# Nanobody variants against a Flavobacteriales DUF1508 protein

The target is a DUF1508 domain-containing protein from Flavobacteriales.

Target sequence: MGKFVISKNTNGEFKYEFLNDNEDVILEKSAYKNKAMCLKVIESIKRNAQDDSKFYRKRTTDNECYFNLKSSNGQILGTSKIFEDKATREYAIQLVKIVSPNAPIENYSKKSIKTALKTVI

Starting nanobody, numbered sequentially: QVQLVESGGGLVQAGGSLRLSCAASGFTPSYTEVAWFRRAPGKEREFVAAINLYTDRTFYTDSVKGRFTISRDHAKNTVSLQMNSLRPEDTAVYYCATMNSIPFKLYWGQGTRVTVSA

Structure prediction before any mutation:
Amino acid sequence: MGKFVISKNTNGEFKYEFLNDNEDVILEKSAYKNKAMCLKVIESIKRNAQDDSKFYRKRTTDNECYFNLKSSNGQILGTSKIFEDKATREYAIQLVKIVSPNAPIENYSKKSIKTALKTVI
Amino acid sequence: QVQLVESGGGLVQAGGSLRLSCAASGFTPSYTEVAWFRRAPGKEREFVAAINLYTDRTFYTDSVKGRFTISRDHAKNTVSLQMNSLRPEDTAVYYCATMNSIPFKLYWGQGTRVTVSA
């Protein structure tokens, strides 16, 4: 099964990641001010992932594959990792569609992130 | 060094059934999911079905829901795809694949041909 993970970086910004069972990052977005914003985006992902038209299939300038998942108003909810080919991208899209509705939400190391920030500063 | 071998393909009339099997060999597989893909002539590979080997949760593309069933046999360490109510548009080479995390990519079997005649 997959899962959502919310974490805080050293800049105090929050991000979410959607992981498969091997802990590969499939879909992510960063630069949120707080955890509540990540939770809200995760709920939007669960709804919008049910609509294939919300998955925008794209290529890098090096012709590698990825996708964006967008909300109904066109906001990017998340960007996928880079895939070597179309088949791997389409598998990842199916994973998001099928797994995300019931995926648990976990927090990685809130105390560790907080402690690390205090130590540095 | 995981090797995947598909079997069970063949010729069948529309409305018929086939059962595909995928056997994995190798000493320490690092994969958690097995999937079936198919490639029709002149088309790209498309996802068909997957099973998570820890939870036995199954996933299907919409065009095969209710007709195809993916399952595993714990004793034989095989994954099967039962294909019922076959249609001519199901004609394809069917591939078994695993998703590994090291590196993150699909690893493919050789494929087995399924032909559904009208």

All structures and binding outcomes here are computed predictions, not measurements.

## CDR2 and CDR3 at the target's loops and helix

The first mutant, R57N, changes the binder's CDR2 residue Arg57, which rests against target Met1. In which direction does it push binding?

Prediction: Upward, making this the running best. Asn57 still touches Met1 and adds a hydrogen bond to target Asp21, as does binder Thr55. Binder Glu33 also no longer sits near Asp21's like charge. Better polar pairing around this aspartate probably explains the gain.

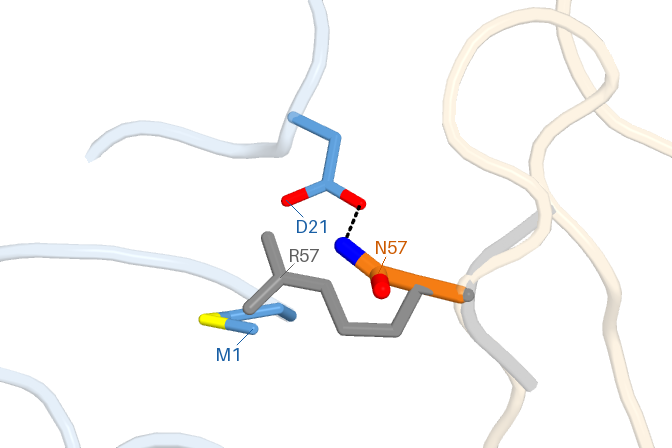
R57N beside target Met1 and Asp21 (blue), old side chain gray and new orange, with the old binder overlaid on the new pose. The close-ups each come from a single predicted structure, whose polar contacts are dashed; only those that persist from model to model count as bonds in the text.

In CDR3, binder Lys105 forms a salt bridge with target Glu84. True or false: with K105L, the binder no longer binds as well as the running best?

Prediction: True, it binds far less well. No reliable pose emerges, plausibly because leucine offers the carboxylate neither a charge nor a polar partner.

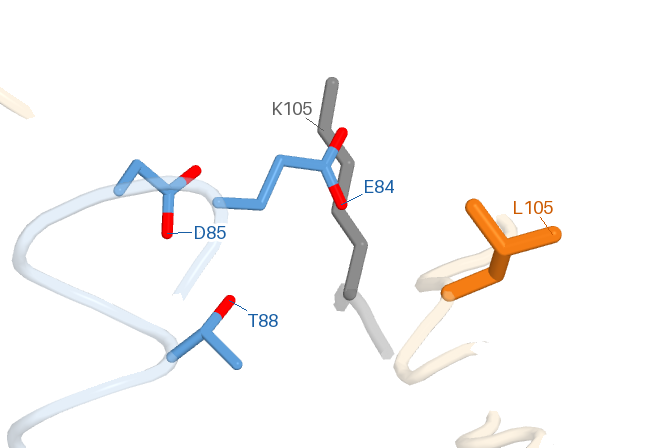
K105L with target Glu84, Asp85 and Thr88.

Binder Tyr54, in CDR2, only grazes target Asn22. What is the effect of Y54Q on binding?

Prediction: Neutral, so Tyr54 stays. Glutamine makes the same glancing contact, suggesting that neither side chain contributes much.

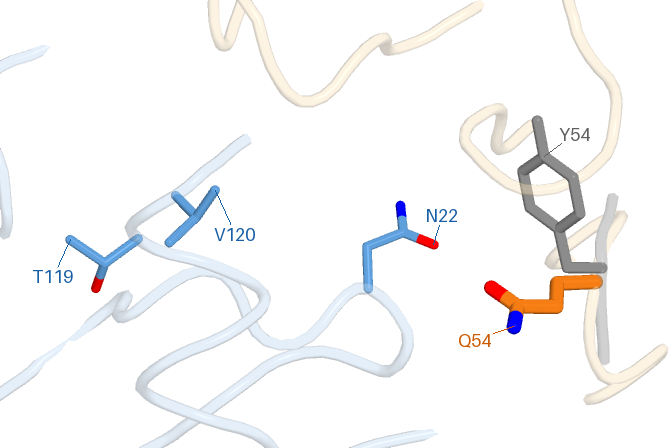
Y54Q with target Asn22, Thr119 and Val120.

Binder Leu106, in CDR3, lies against the target helix at Ala87, Thr88 and Tyr91, its backbone hydrogen-bonded to Thr88. Which way does L106Y move binding?

Prediction: Sharply downward. The binder cannot be placed with confidence, and the tyrosine ring may be too bulky so close to the helix.

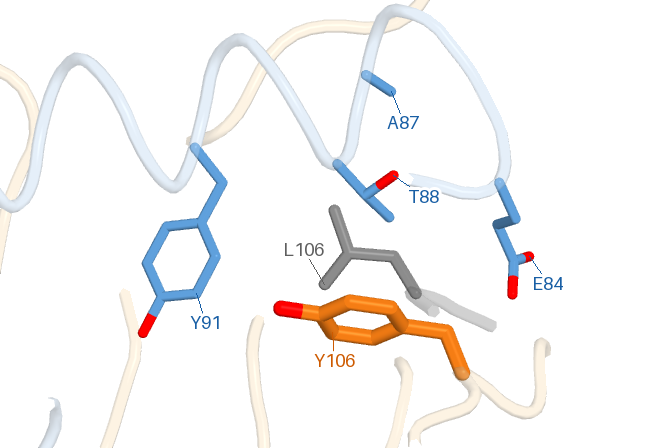
L106Y with target Glu84, Ala87, Thr88 and Tyr91.

Binder Met99, also in CDR3, touches target Tyr91. True or false: M99L leaves binding weaker than in the running best?

Prediction: False; it binds better, and M99L joins R57N in the running best. Leu99 touches the same tyrosine, so the contacts alone do not explain the gain. A less flexible hydrophobic side chain may cost less to hold in place.

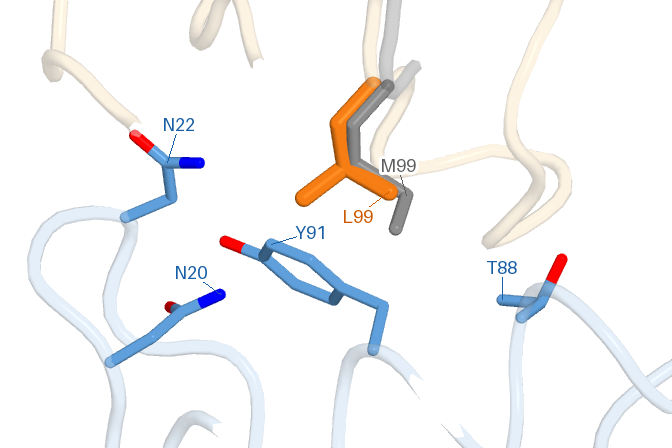
M99L with target Asn20, Asn22, Thr88 and Tyr91.

## Around the target's acidic residues

Binder Asn57 touches target Met1 and hydrogen-bonds to Asp21. How does N57W affect binding?

Prediction: Negative. Trp57 reaches target Val99 as well as Met1, but the hydrogen bond goes, and binder Thr55 no longer nestles against Asp21. The added hydrophobic contact apparently cannot repay those losses.

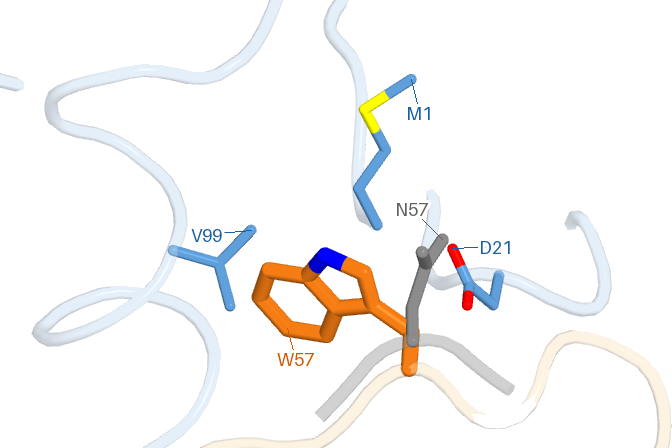
N57W with target Met1, Asp21 and Val99.

Binder Thr55, in CDR2, sits against target Asp21 and hydrogen-bonds to it. In which direction does T55D push binding?

Prediction: Steeply downward, with no dependable pose. Replacing a hydroxyl with a carboxylate likely turns a hydrogen bond into repulsion between negative charges.

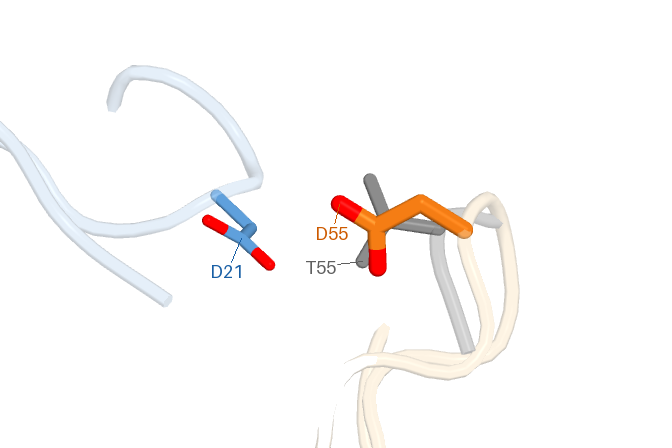
T55D overlaid on the earlier design's pose, with target Asp21.

K105S puts serine in place of the binder lysine paired with target Glu84. True or false: this mutant falls short of the running best?

Prediction: True, it binds less well. Ser105 only brushes target Glu84 and Thr88. Elsewhere, binder Asn52 meets target Met1, while binder Thr32 loses its packing against target Asn22. The missing salt bridge is the likeliest cause.

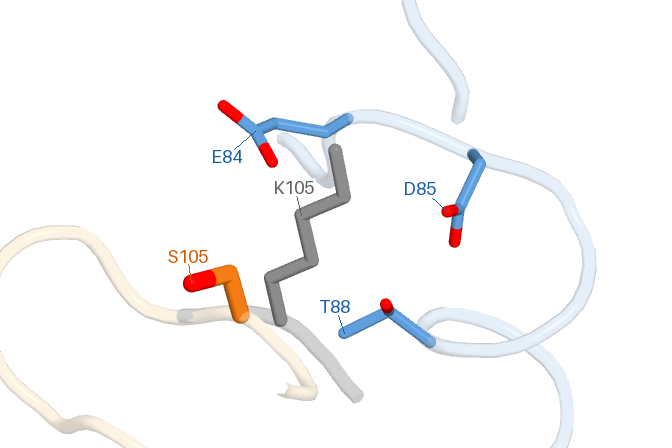
K105S with target Glu84, Asp85 and Thr88.

Binder Phe104, in CDR3, sits among target Asp24, Ile26, Lys81, Phe83, Thr88 and Tyr91. What is the effect of F104D?

Prediction: Strongly negative. No convincing complex forms. Aspartate probably leaves the ring's space unfilled while bringing a charge close to hydrophobic side chains and the acidic Asp24.

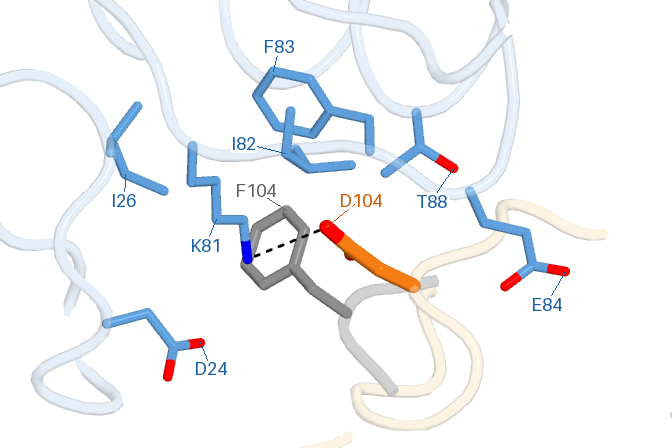
F104D with target Asp24, Ile26, Lys81, Phe83, Thr88 and their neighbors.

K105Q replaces the binder's salt-bridge partner for target Glu84 with a fairly long, neutral side chain. Which way does binding go?

Prediction: Downward. Gln105 lies against Glu84 but cannot form an ion pair, which suggests that reaching the glutamate is no substitute for complementing its charge.

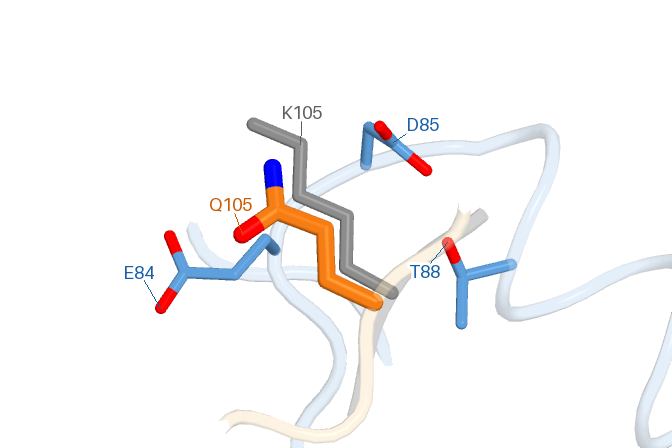
K105Q with target Glu84, Asp85 and Thr88.

Binder Thr58, in CDR2, hardly reaches target Met1. True or false: T58A weakens binding relative to the running best?

Prediction: False; it binds about as well, and the change is not kept. Ala58 is equally peripheral, which may explain the tolerance. Binder Phe47 loses contact with target Tyr91 at no evident cost.

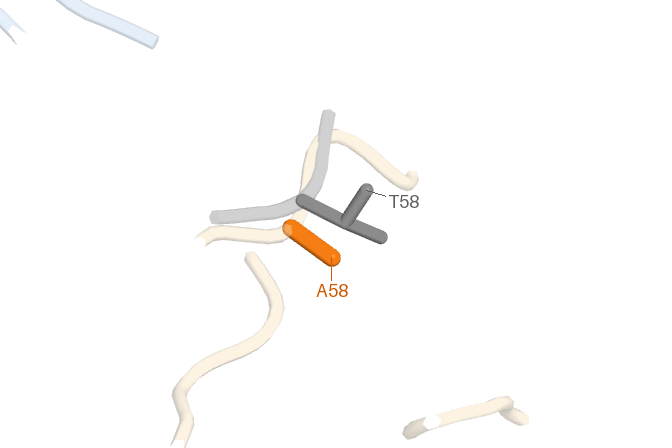
T58A, with no target residue near enough to draw.

T55R puts a positive charge where the binder's threonine touches and hydrogen-bonds to target Asp21. What is the effect?

Prediction: Negative. Arg55 keeps the contact but loses the hydrogen bond. A short, well-placed donor seems to matter more here than an opposite charge.

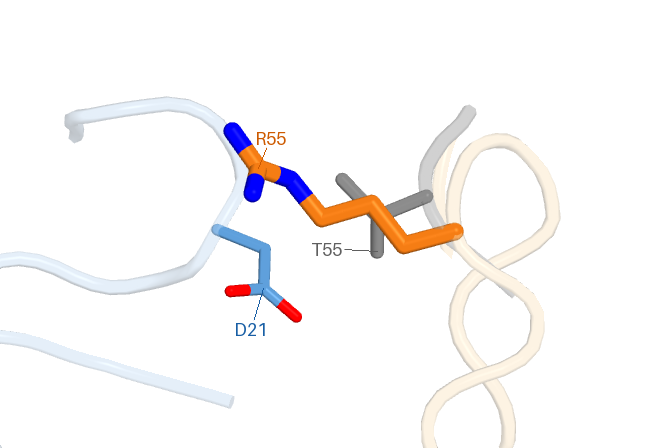
T55R with target Asp21.

## The helix at Thr88

In the running best, binder Leu106 touches target Thr88 and makes a backbone hydrogen bond to it. In which direction does L106A push binding?

Prediction: Far downward. Ala106 keeps both interactions and touches target Tyr91, but the whole binder shifts. Its Tyr31 backbone and Ser101 take over from Thr32 in bonding to target Asn22, its Phe37 meets target Gln94, and its Phe47 leaves Tyr91. Leucine's bulk may set how the binder sits.

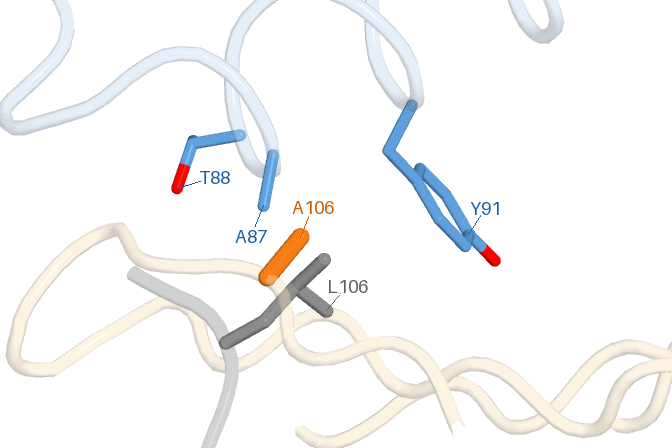
L106A with target Ala87, Thr88 and Tyr91.

L106I swaps the same binder leucine, beside target Thr88, for its isomer. True or false: binding drops below that of the running best?

Prediction: True, and by a wide margin, with no trustworthy pose. Isoleucine branches closer to the backbone. Taken with tyrosine and alanine, it suggests that this position depends on shape as well as size.

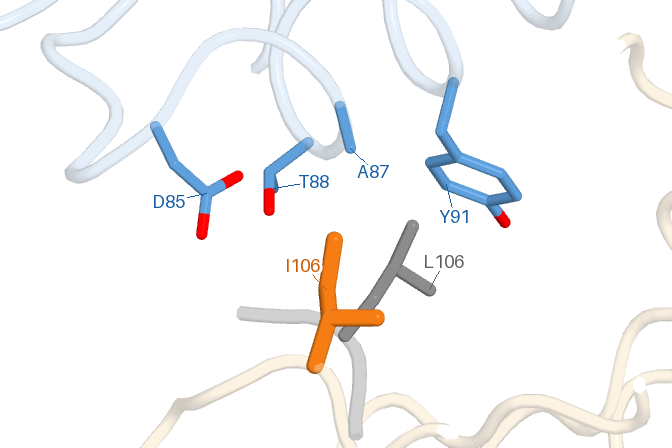
L106I overlaid on the earlier design's pose, with target Asp85, Ala87, Thr88 and Tyr91.

## Polar contacts across the interface

N57Y replaces the binder asparagine that touches target Met1 and hydrogen-bonds to Asp21. What is its effect?

Prediction: Negative. Tyr57 retains only the Met1 contact. Its hydroxyl can donate a hydrogen bond, but presumably lies too far out to serve Asp21.

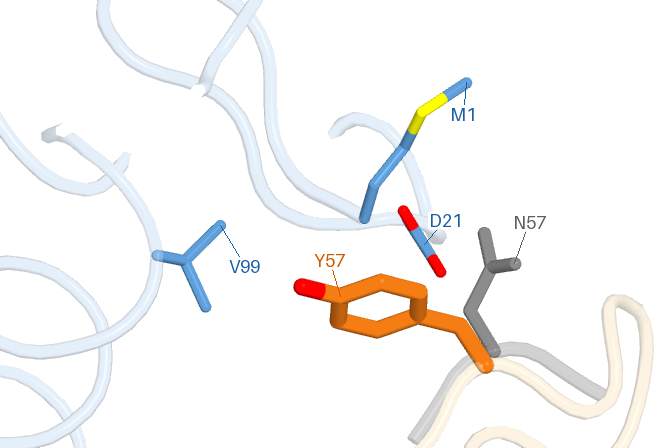
N57Y with target Met1, Asp21 and Val99.

In CDR1, binder Thr32 leans on target Asn22 and hydrogen-bonds to it. Where does T32L push binding?

Prediction: Nowhere much, so Thr32 stays. Leu32 keeps the contact without the hydrogen bond, suggesting that this bond is dispensable.

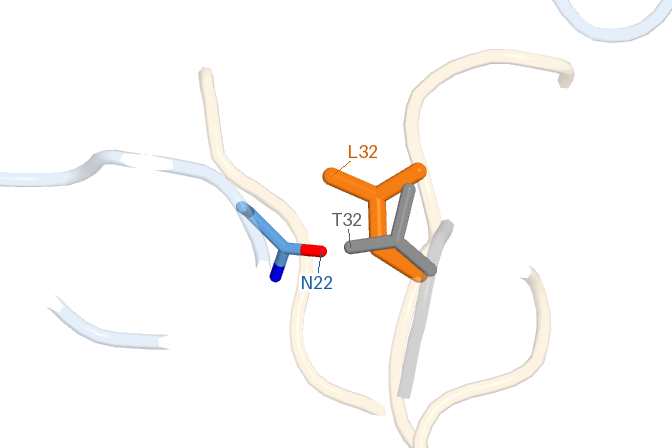
T32L with target Asn22.

K105D reverses the binder's charge in the salt bridge to target Glu84. True or false: this mutant binds less well than the running best?

Prediction: True, far less well. No pose is credible, probably because repulsion replaces the attraction that leucine, serine and glutamine also lack.

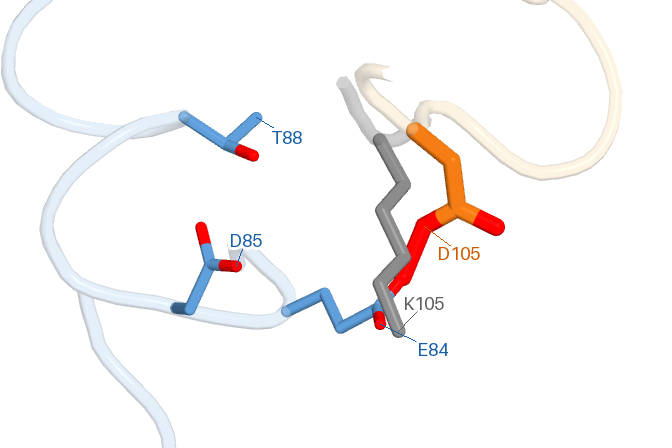
K105D with target Glu84, Asp85 and Thr88.

N57F puts a nonpolar ring where binder Asn57 meets target Met1 and Asp21. What does it do to binding?

Prediction: Negative. Phe57 touches target Met1 and Val99. Like arginine, tryptophan and tyrosine here, it makes no hydrogen bond to Asp21, which is likely their shared weakness.

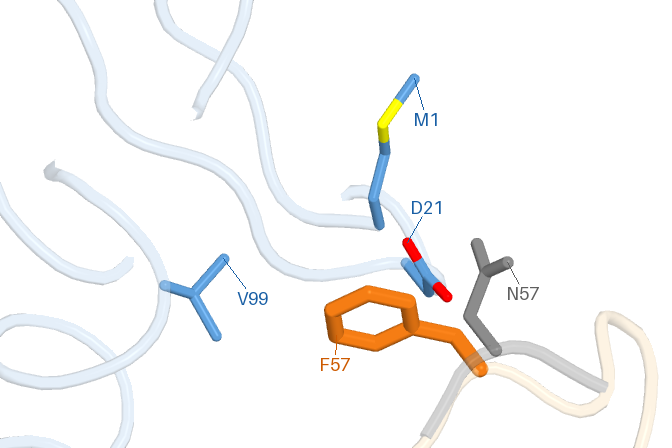
N57F with target Met1, Asp21 and Val99.

Binder Glu33, in CDR1, hydrogen-bonds to target Tyr91. In which direction does E33D, shorter by one carbon, push binding?

Prediction: Upward, and the change enters the running best. Asp33 keeps the bond and now also packs against Tyr91. This snugger fit seems to outweigh the hydrogen bonds lost between binder Thr32 and target Asn22, and between binder Ser101 and target Asp24.

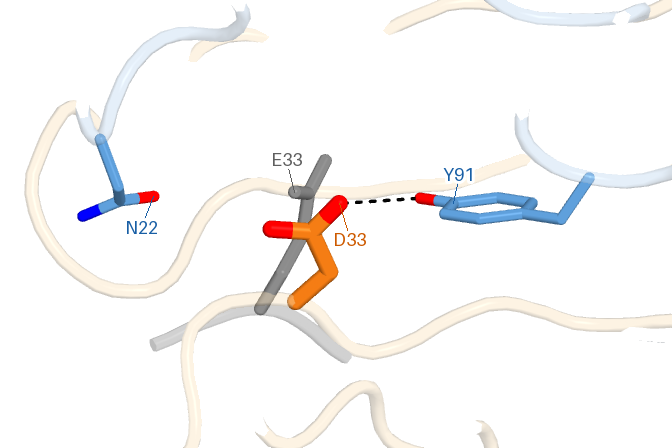
E33D with target Asn22 and Tyr91.

## The whole interface

The best design overall combines E33D, R57N and M99L. It is predicted to bind far better than the start, with a confidently modelled interface.

Its sequence: QVQLVESGGGLVQAGGSLRLSCAASGFTPSYTDVAWFRRAPGKEREFVAAINLYTDNTFYTDSVKGRFTISRDHAKNTVSLQMNSLRPEDTAVYYCATLNSIPFKLYWGQGTRVTVSA

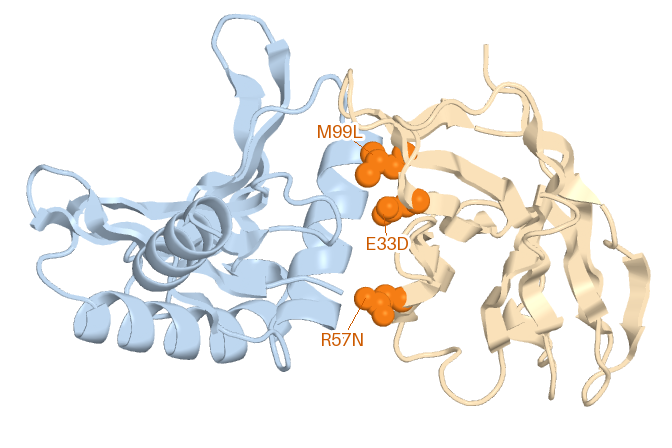
The final complex, target pale blue and binder pale orange, with side chains that differ from the start as orange spheres.

The predictions favor a binder that surrounds target Tyr91 with hydrophobic groups, here Ala35, Phe37, Phe47, Ala50 and Phe59, and offers it a hydrogen bond from the short Asp33. Binder Phe47 and Phe59 also cover the helix toward target Ile98, though no mutant tests them.

In the binder's CDR3, they favor leucine over methionine at 99, a large hydrophobic ring at 104, a positive lysine at 105 for target Glu84, and leucine's particular shape at 106. In CDR2, they favor short, neutral donors for target Asp21: Thr55 and Asn57. Binder positions 32, 54 and 58 each tolerate the one change tried.

The predictions argue against acidic residues at binder positions 55, 104 and 105, neutral replacements for Lys105, arginine at 55 or 57, aromatic rings at 57, and any larger, smaller or differently branched substitute for Leu106.